# Side-chain swaps in a minibinder against interleukin-18

The starting design is a 90-residue minibinder built from β-strands, and it sits against interleukin-18 with two of those strands hydrogen-bonded to the target's backbone. Every verdict on binding here comes from a prediction, as does every structure, and none from a measurement.

Target sequence: MAAAPTENNYINFVEMTFIDDTLYFKAEDDDNLESDYFGKIELRLSILRNLNDQVLFVDRREQPVFEDMTDCDILGNEPRTTFEIYIYKDSQPRGLAVAISVKCEKYYTLSCENKNISFKEIHPPDNINETKSDIIFFQRAVPGHDDKRQFESSLYEGYFLACKKEKDLYKLTLKKQDDSRDKSIMFTVINKN

Starting binder: NDELTIVVQLSEDMSFTFVVEIDDDGNLSMSVKDSDDDDDDTTVTILDITSDDGTVFDVYLTDKDGDEKFIEFVFDKDGNFVSIEMFRLN

Here is the predicted structure of the unmutated complex.
């Protein structure tokens, strides 16, 4: 009956101290989140926002779109507002390799196939034996900002996840970077755990 | 002061020390300080991403036990420390 726990790849810092021009960080010890059962360690569950604070969610057509939402709206739209970020080991230092999934009616994973952003009905595989994949993005911090992230396609170099307004709809799209300060490719990732 | 030292303690017996320097042009660079207790299985790769808004250092670290970490250090345009995140890769 018991499900095996899924380990969280994120490591918390439990102490930060600044003494004599030295910053000290103590990482949370991996001493086991002890459980006689395999304790439930979910993947990083996140709310994603664009720089206008609109919330990413899966609409009724199963498309990734942004909308203004209060906290009550976010809760009322669960699970369509809760994204699972899976971290992959990469053979090359190109950023943090991630897949972005959502479990609503079915399990969906974000894909940039053919330079189009859509959801594939798949669970992220345990292993990907290629250096480029339509479901793998490189998550990176944005210089000067503690809460901003960018996501570069592993398949299409120089292309990033972006928020694009089309008529009255704000969509998650794939955009070729033409300016390092482009705010349409910047997001806030808010950890729910 | 042209230098910031950052110590990341992974366990009671294991830590890594990084040094961030600012040059005369205001550019930041990061290096790892030598460790007495290294063996030949420890590796550190540091990449930087610089813009008008600051600098990010992406650190890929494999310790002597084979545990792999990814660490992002974020700095603003004035060279002030902003944030750190760390992820386990295995």

The binder's strand 1 runs along target residues D21 to A27, while strand 7 pairs with the target's N9 and I11. Strands 4 to 6 meet two target loops, around P93 and P143. Each variant is compared with its parent, the best design so far.

## 1. Y60→D and K69→L

Would Y60→D with K69→L tighten or loosen the grip on the target?

Prediction: Loosen it.

In the parent, Y60 on strand 5 rests on the target's P93 and G95 and hydrogen-bonds to that loop's backbone, while K69 on strand 6 touches target I11. The variant cannot be placed reliably. Trading a broad ring for a short, charged side chain plausibly costs packing, though either swap could be responsible. The parent stays.

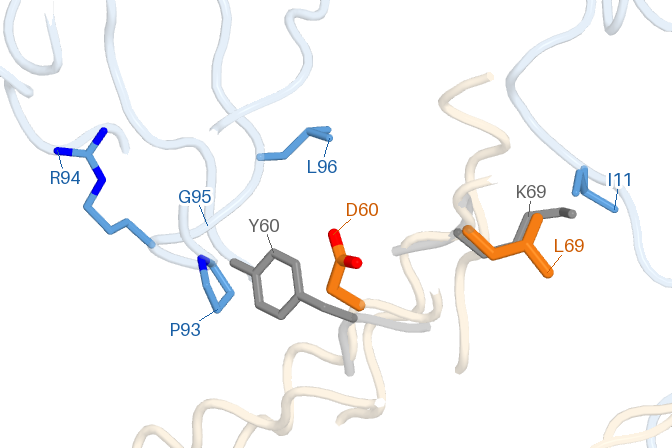
Y60→D and K69→L, with old side chains in gray, new ones in orange, and target I11 and P93 to L96 in blue. The close-ups each come from a single predicted structure, whose polar contacts are dashed; a bond that most other predictions lack is treated as absent in the text.

## 2. D52→L and F75→T

Would we regret ordering D52→L with F75→T?

Prediction: Probably; binding gets worse.

The binder's loop residue D52 forms a salt bridge with target R181, which leucine cannot make. F75, on strand 6, bonds to target G144 through its backbone, and its ring may help hold that backbone in place. With no dependable model of the new complex, both explanations remain guesses. Neither swap is kept.

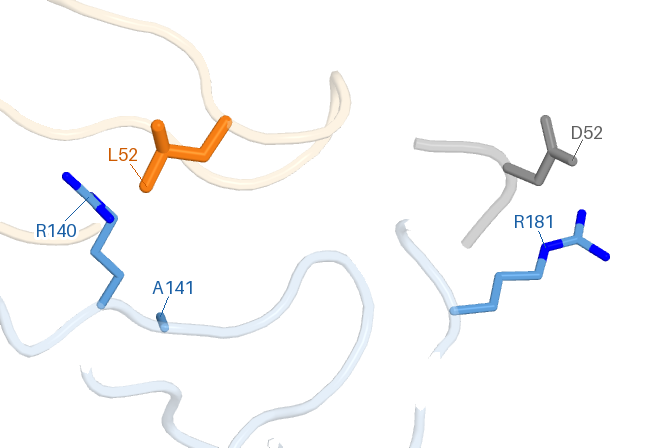
D52→L, laid onto the parent's pose, with target R140, A141 and R181.

## 3. S51→A

If the binder carried S51→A, would its binding get stronger?

Prediction: No, it would stay about the same.

On strand 4, alanine sits against target P143 just as serine does, so the hydroxyl seems dispensable. Elsewhere, binder D53 gains a hydrogen bond to target H145 and binder K69 a salt bridge to target D30, with no evident benefit. S51 is retained.

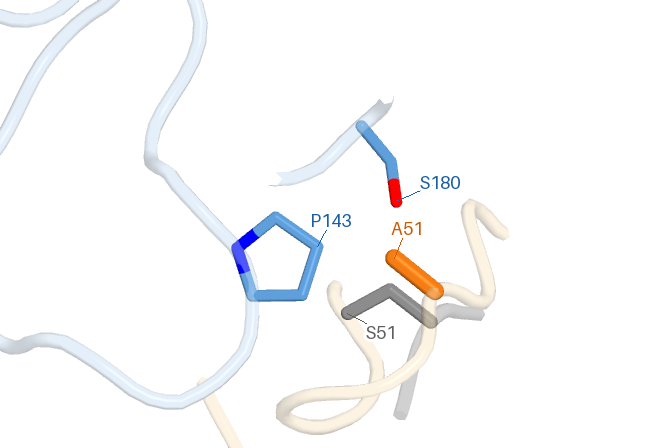
S51→A with target P143 and S180.

## 4. S51→F and F87→I

Would ordering S51→F with F87→I give us a better binder?

Prediction: No, a worse one.

One swap puts a bulky ring where the small S51 meets target P143. The other removes a ring on strand 7 that lies against target N9, Y10, R44, I87 and L96. Crowding or lost packing could each explain the result, and the variant's position is too uncertain to tell. Both are dropped.

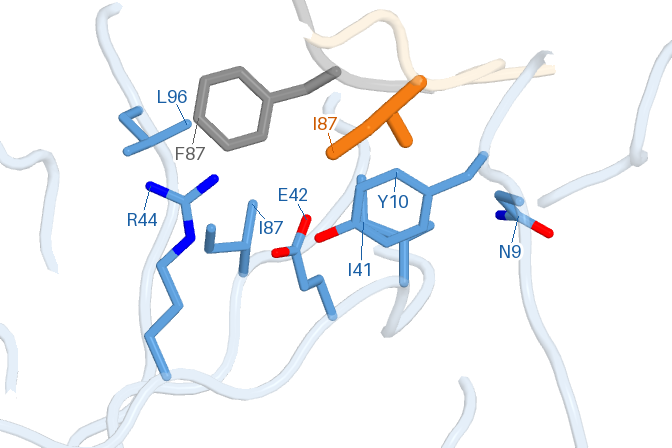
F87→I with target residues including N9, Y10, R44, I87 and L96.

## 5. S51→F and D53→M

Is the variant with S51→F and D53→M better, worse or a tie?

Prediction: Worse.

The parent's loop residue D53 only grazes target P143 to H145, and the variant finds no convincing placement. Two weaker variants now share S51→F, which suggests there is little room for a ring beside target P143, although neither isolates that swap. The parent stands.

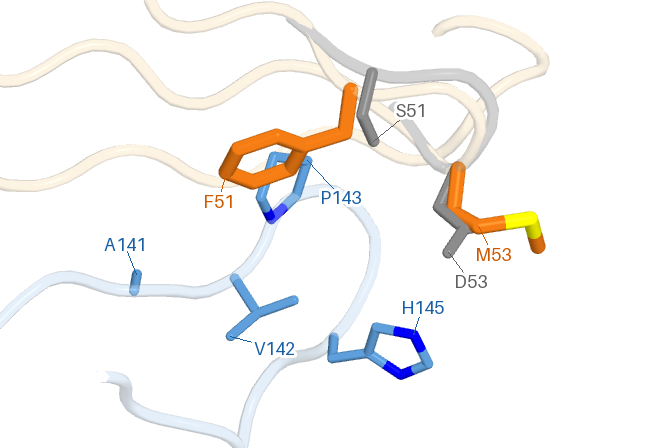
D53→M and S51→F, overlaid on the parent's pose, with target A141, V142, P143 and H145.

## 6. F87→I

Would F87→I alone tighten or loosen the grip?

Prediction: Neither, likely.

Isoleucine keeps the contacts with target N9, Y10, I87 and L96 but gives up R44, and binder R88 gains a salt bridge to target E34. A branched hydrophobic side chain apparently serves this patch about as well as a ring, which casts more suspicion on S51→F in variant 4. The binder keeps F87.

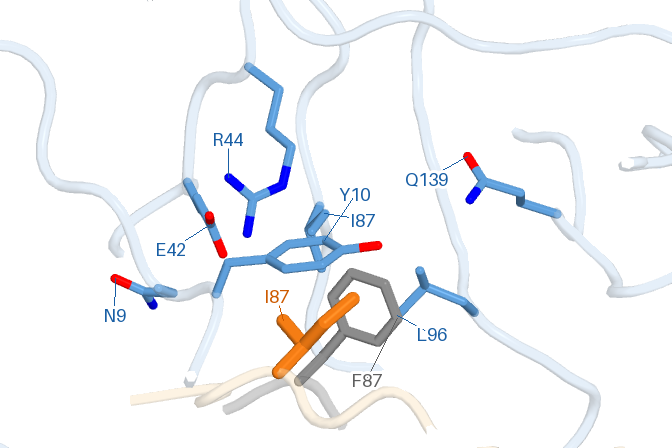
F87→I with target residues including N9, Y10, R44, I87 and L96.

## 7. V82→K and E85→Q

Is V82→K with E85→Q an order we would regret?

Prediction: Probably, since binding weakens.

Both lie on strand 7. V82 touches target D146, and E85 forms salt bridges with target R44 and R149. Lysine might seem a natural partner for D146, but no trustworthy arrangement emerges to show such a pair. Removing the charge that faces two arginines is a plausible cost. Neither swap carries forward.

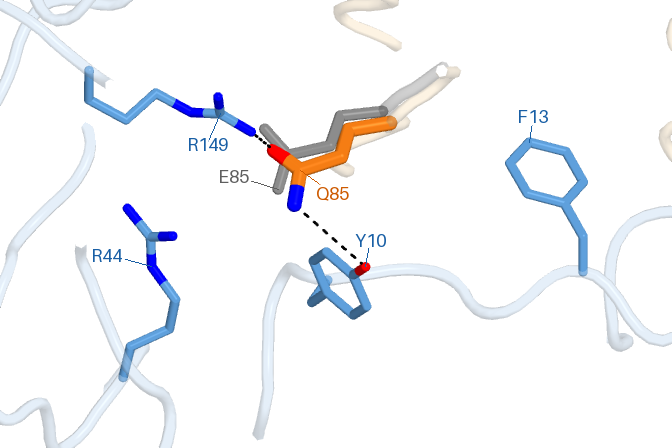
E85→Q with target Y10, F13, R44 and R149.

## 8. L4→F and V82→E

With L4→F and V82→E, would the binder hold on more strongly?

Prediction: No, its hold would weaken instead.

L4, on strand 1, leans on target L23, where a rigid ring may fit less well. Glutamate at binder position 82 could be repelled by target D146. The new contacts cannot be read with confidence, so the cause stays open, and the parent remains.

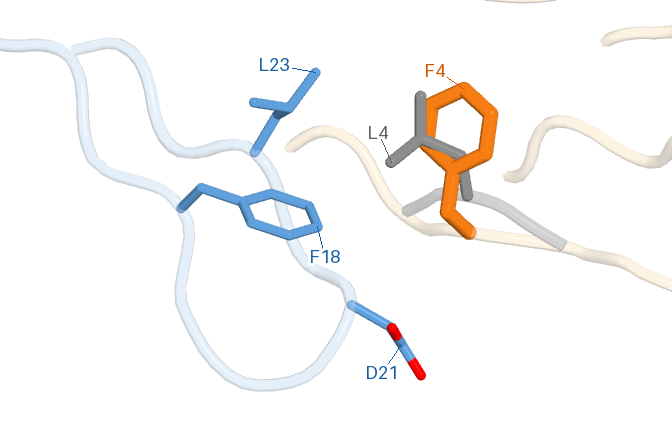
L4→F with target F18, D21 and L23.

## 9. D53→G and E68→D

Would D53→G with E68→D give us a better binder than we have now?

Prediction: No, a worse binder.

E68, on strand 6, makes a salt bridge with target K89 that the shorter aspartate may struggle to reach. Glycine could also make the binder's loop floppier. How this variant docks is unresolved, so neither idea is confirmed. Both swaps are set aside.

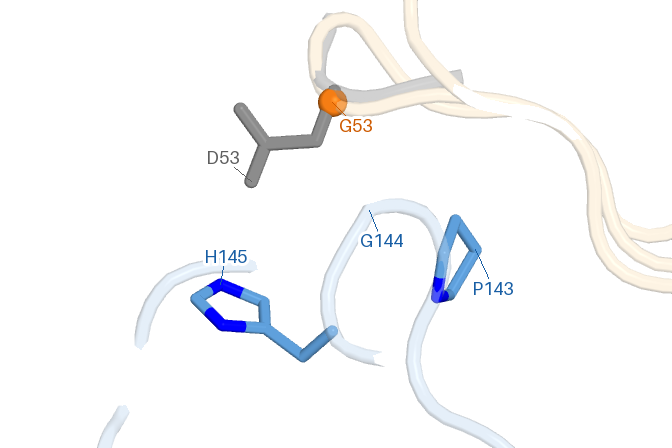
D53→G with target P143, G144 and H145.

## 10. T5→V and Y60→F

Which tag fits T5→V with Y60→F: better, worse or tie?

Prediction: Better.

On strand 1, V5 keeps threonine's backbone bonds to target D21 and L23 and its contact with T22. F60 still covers target P93 and G95 but loses tyrosine's hydrogen bonds, so the ring appears to matter more than the hydroxyl, consistent with variant 1. Binder L47 shifts from target P93 to R94, and binder D53 gains a salt bridge to target R181.

Both swaps remove a hydroxyl, perhaps making these surfaces easier to bury, but neither can take sole credit. This variant becomes the parent.

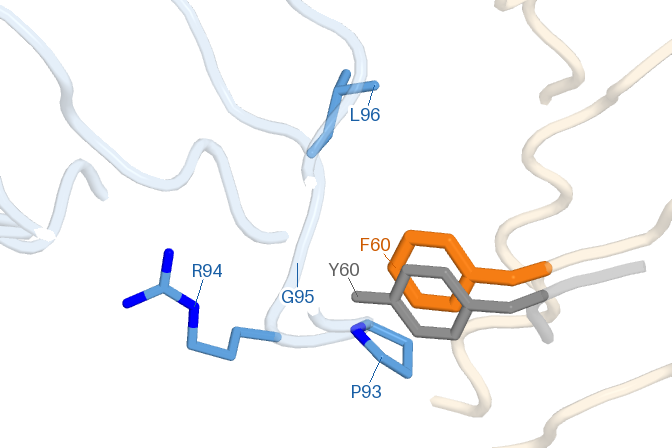
Y60→F with target P93, R94, G95 and L96.

## 11. Q9→E and D58→E

Do Q9→E and D58→E tighten the grip or loosen it?

Prediction: Tighten it, by a wide margin.

On strand 1, E9 preserves the backbone bonds to target F25 and A27 and now lies against K26. On strand 5, D58 hardly reaches target R140, whereas E58, one carbon longer, forms a salt bridge with it. Binder I49 and E72 also gain contact with that arginine, and binder F60 with target R94.

Each swap sets a carboxylate near a positive target side chain, a likely source of the gain. Both carry forward.

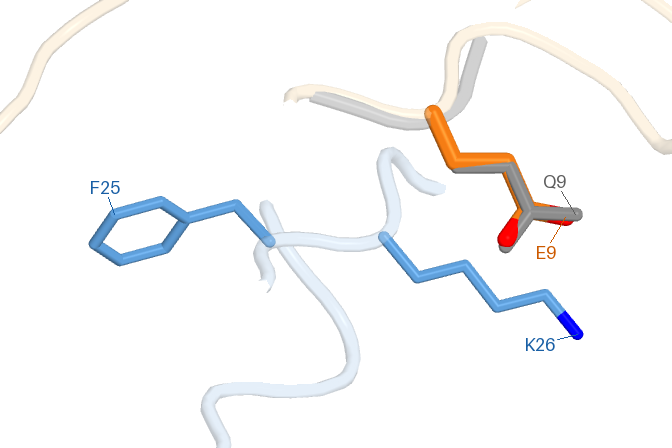
Q9→E with target F25 and K26.

## 12. I49→Q and E68→Q

Would we be sorry to have ordered I49→Q with E68→Q?

Prediction: No, binding improves.

Q49, on strand 4, rests against target R140 as isoleucine does. Q68 gives up the salt bridge to target K89 but stays against it and adds a hydrogen bond to the backbone of target D90. The backbone of binder G66 also bonds to K89, while some packing on target P93 to G95 is lost. The new hydrogen bonds may outweigh those losses. The pair joins the parent.

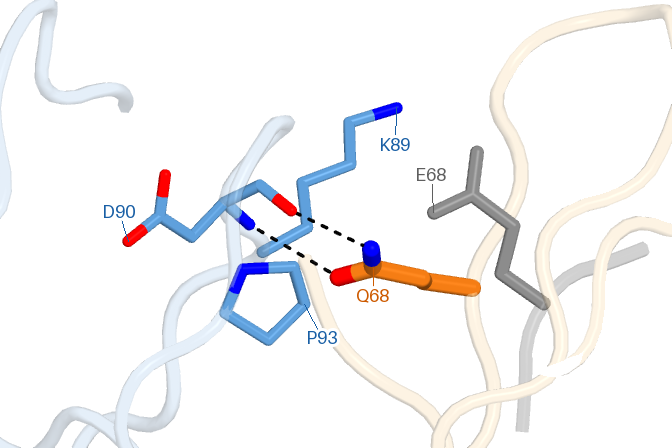
E68→Q with target K89, D90 and P93.

## 13. V74→W and N90→Q

If the binder carried V74→W and N90→Q, would binding strengthen?

Prediction: No, it would weaken sharply.

V74, on strand 6, fits against target P143 and G144. Tryptophan meets A141, H145 and D146 instead, and binder E72 loses its hold on target A141, suggesting that the large ring displaces it. At the binder's C-terminus, N90 hydrogen-bonds to target N9 and the backbone of I87, while Q90 only skims the surface. New contacts elsewhere, including a salt bridge from binder E72 to target R149, evidently fail to compensate. The parent stays.

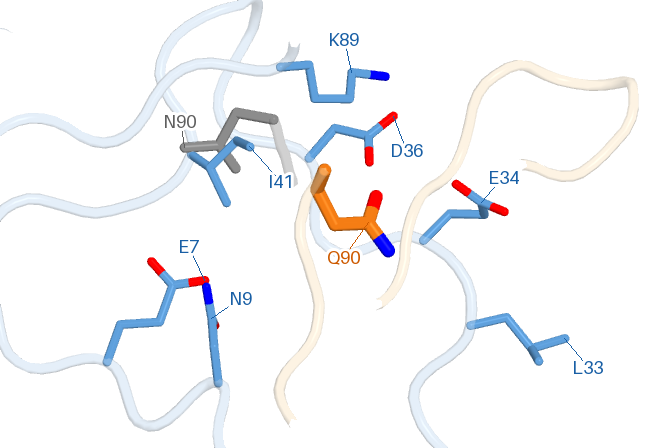
N90→Q with target residues including N9, E34, I41 and K89.

## 14. S83→N and F87→D

Would ordering S83→N with F87→D improve on our current binder?

Prediction: No, it gives a far worse one.

S83, on strand 7, touches target D146, and F87 covers the patch containing target Y10, I87 and L96. The variant has no reliable bound arrangement. Since isoleucine is tolerated at binder position 87, burying a charge in this largely hydrophobic patch is the likelier problem, though S83→N may contribute. Neither is kept.

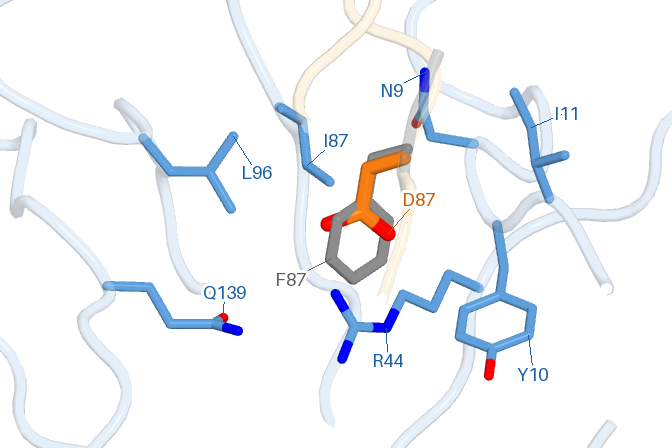
F87→D, placed on the parent's pose, with target residues including Y10, R44, I87 and L96.

## 15. V5→I and D76→V

Better, worse or tie: where does V5→I with D76→V fall?

Prediction: Worse, and greatly so.

In the parent, V5 touches target T22 and bonds to the backbone of L23, while loop residue D76 just brushes target G144. These contacts do not explain so large a drop, and the variant's own are uncertain. Losing an aspartate might disturb the binder's turn. The parent is unchanged.

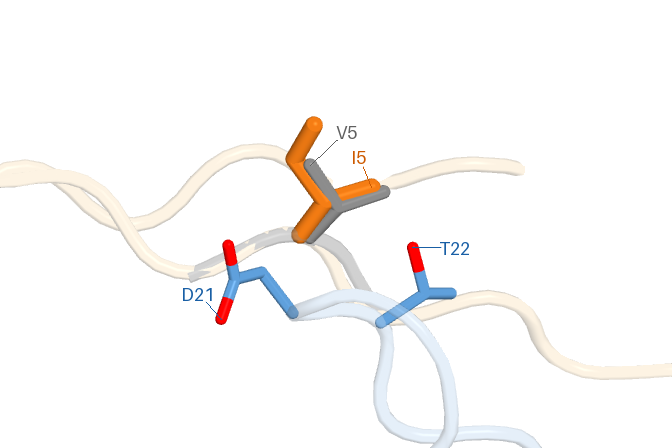
V5→I, superimposed on the parent's pose, with target D21 and T22.

## 16. T43→K

Would T43→K make the grip tighter or looser?

Prediction: Tighter.

T43, on strand 4, has no consistent contact with the target, and lysine only just reaches target S91. The gain belongs to this swap, but the contacts do not explain it. A positive charge may ease repulsion within this very acidic binder. K43 is carried forward.

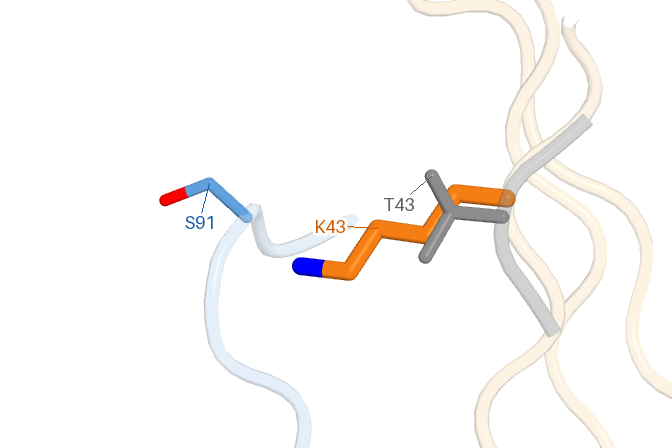
T43→K with target S91.

## 17. V8→S

Is V8→S something we would regret ordering?

Prediction: Probably; binding gets much worse.

V8, on strand 1, makes only glancing contact with target F13 and F25. In the variant, S8 and binder L10 settle against F25, yet binder L4, Q49 and D53 lose their interactions with target L23, R140 and R181, respectively. Valine favors β-strands and hydrophobic packing, so it may support the shape on which those scattered contacts depend. V8 stays.

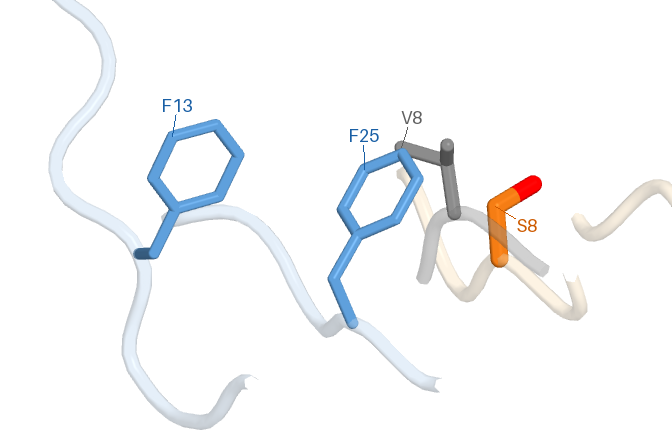
V8→S with target F13 and F25.

## What the target wants

The best design overall is variant 16, predicted to bind far better than the start. It carries T5→V, Q9→E, T43→K, I49→Q, D58→E, Y60→F and E68→Q.

Final binder: NDELVIVVELSEDMSFTFVVEIDDDGNLSMSVKDSDDDDDDTKVTILDQTSDDGTVFEVFLTDKDGDQKFIEFVFDKDGNFVSIEMFRLN

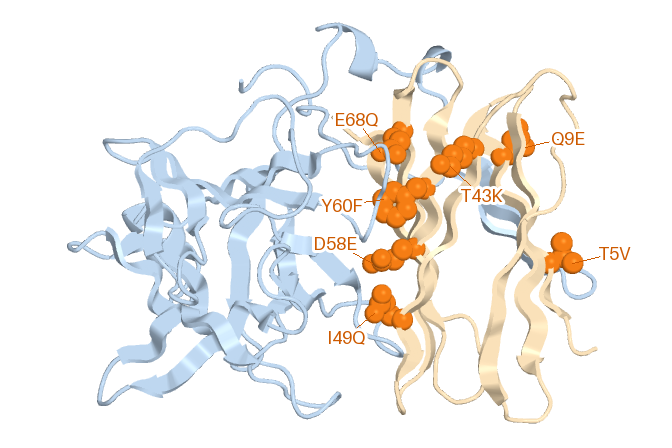
The final complex, with the target in pale blue, the binder in pale orange, and side chains that differ from the start as orange spheres.

The predictions favor a binder anchored by backbone pairing, through V5, V7 and E9 on strand 1 and M86 and R88 on strand 7. They favor a ring at binder position 60, over target P93 and G95, and phenylalanine or isoleucine at 87. Acidic binder residues face basic target ones: E9 at K26, D53 at R181, E58 at R140 and E85 at R149. Glutamines at binder positions 49 and 68 are favored as a pair, and lysine at 43 on its own.

They also favor keeping binder positions 51 and 74 compact and retaining valine at 8. Swaps to avoid include aspartate in place of either ring at 60 or 87, a charge at 82, and the loss of charge at 85, although each of those cautions rests on paired swaps.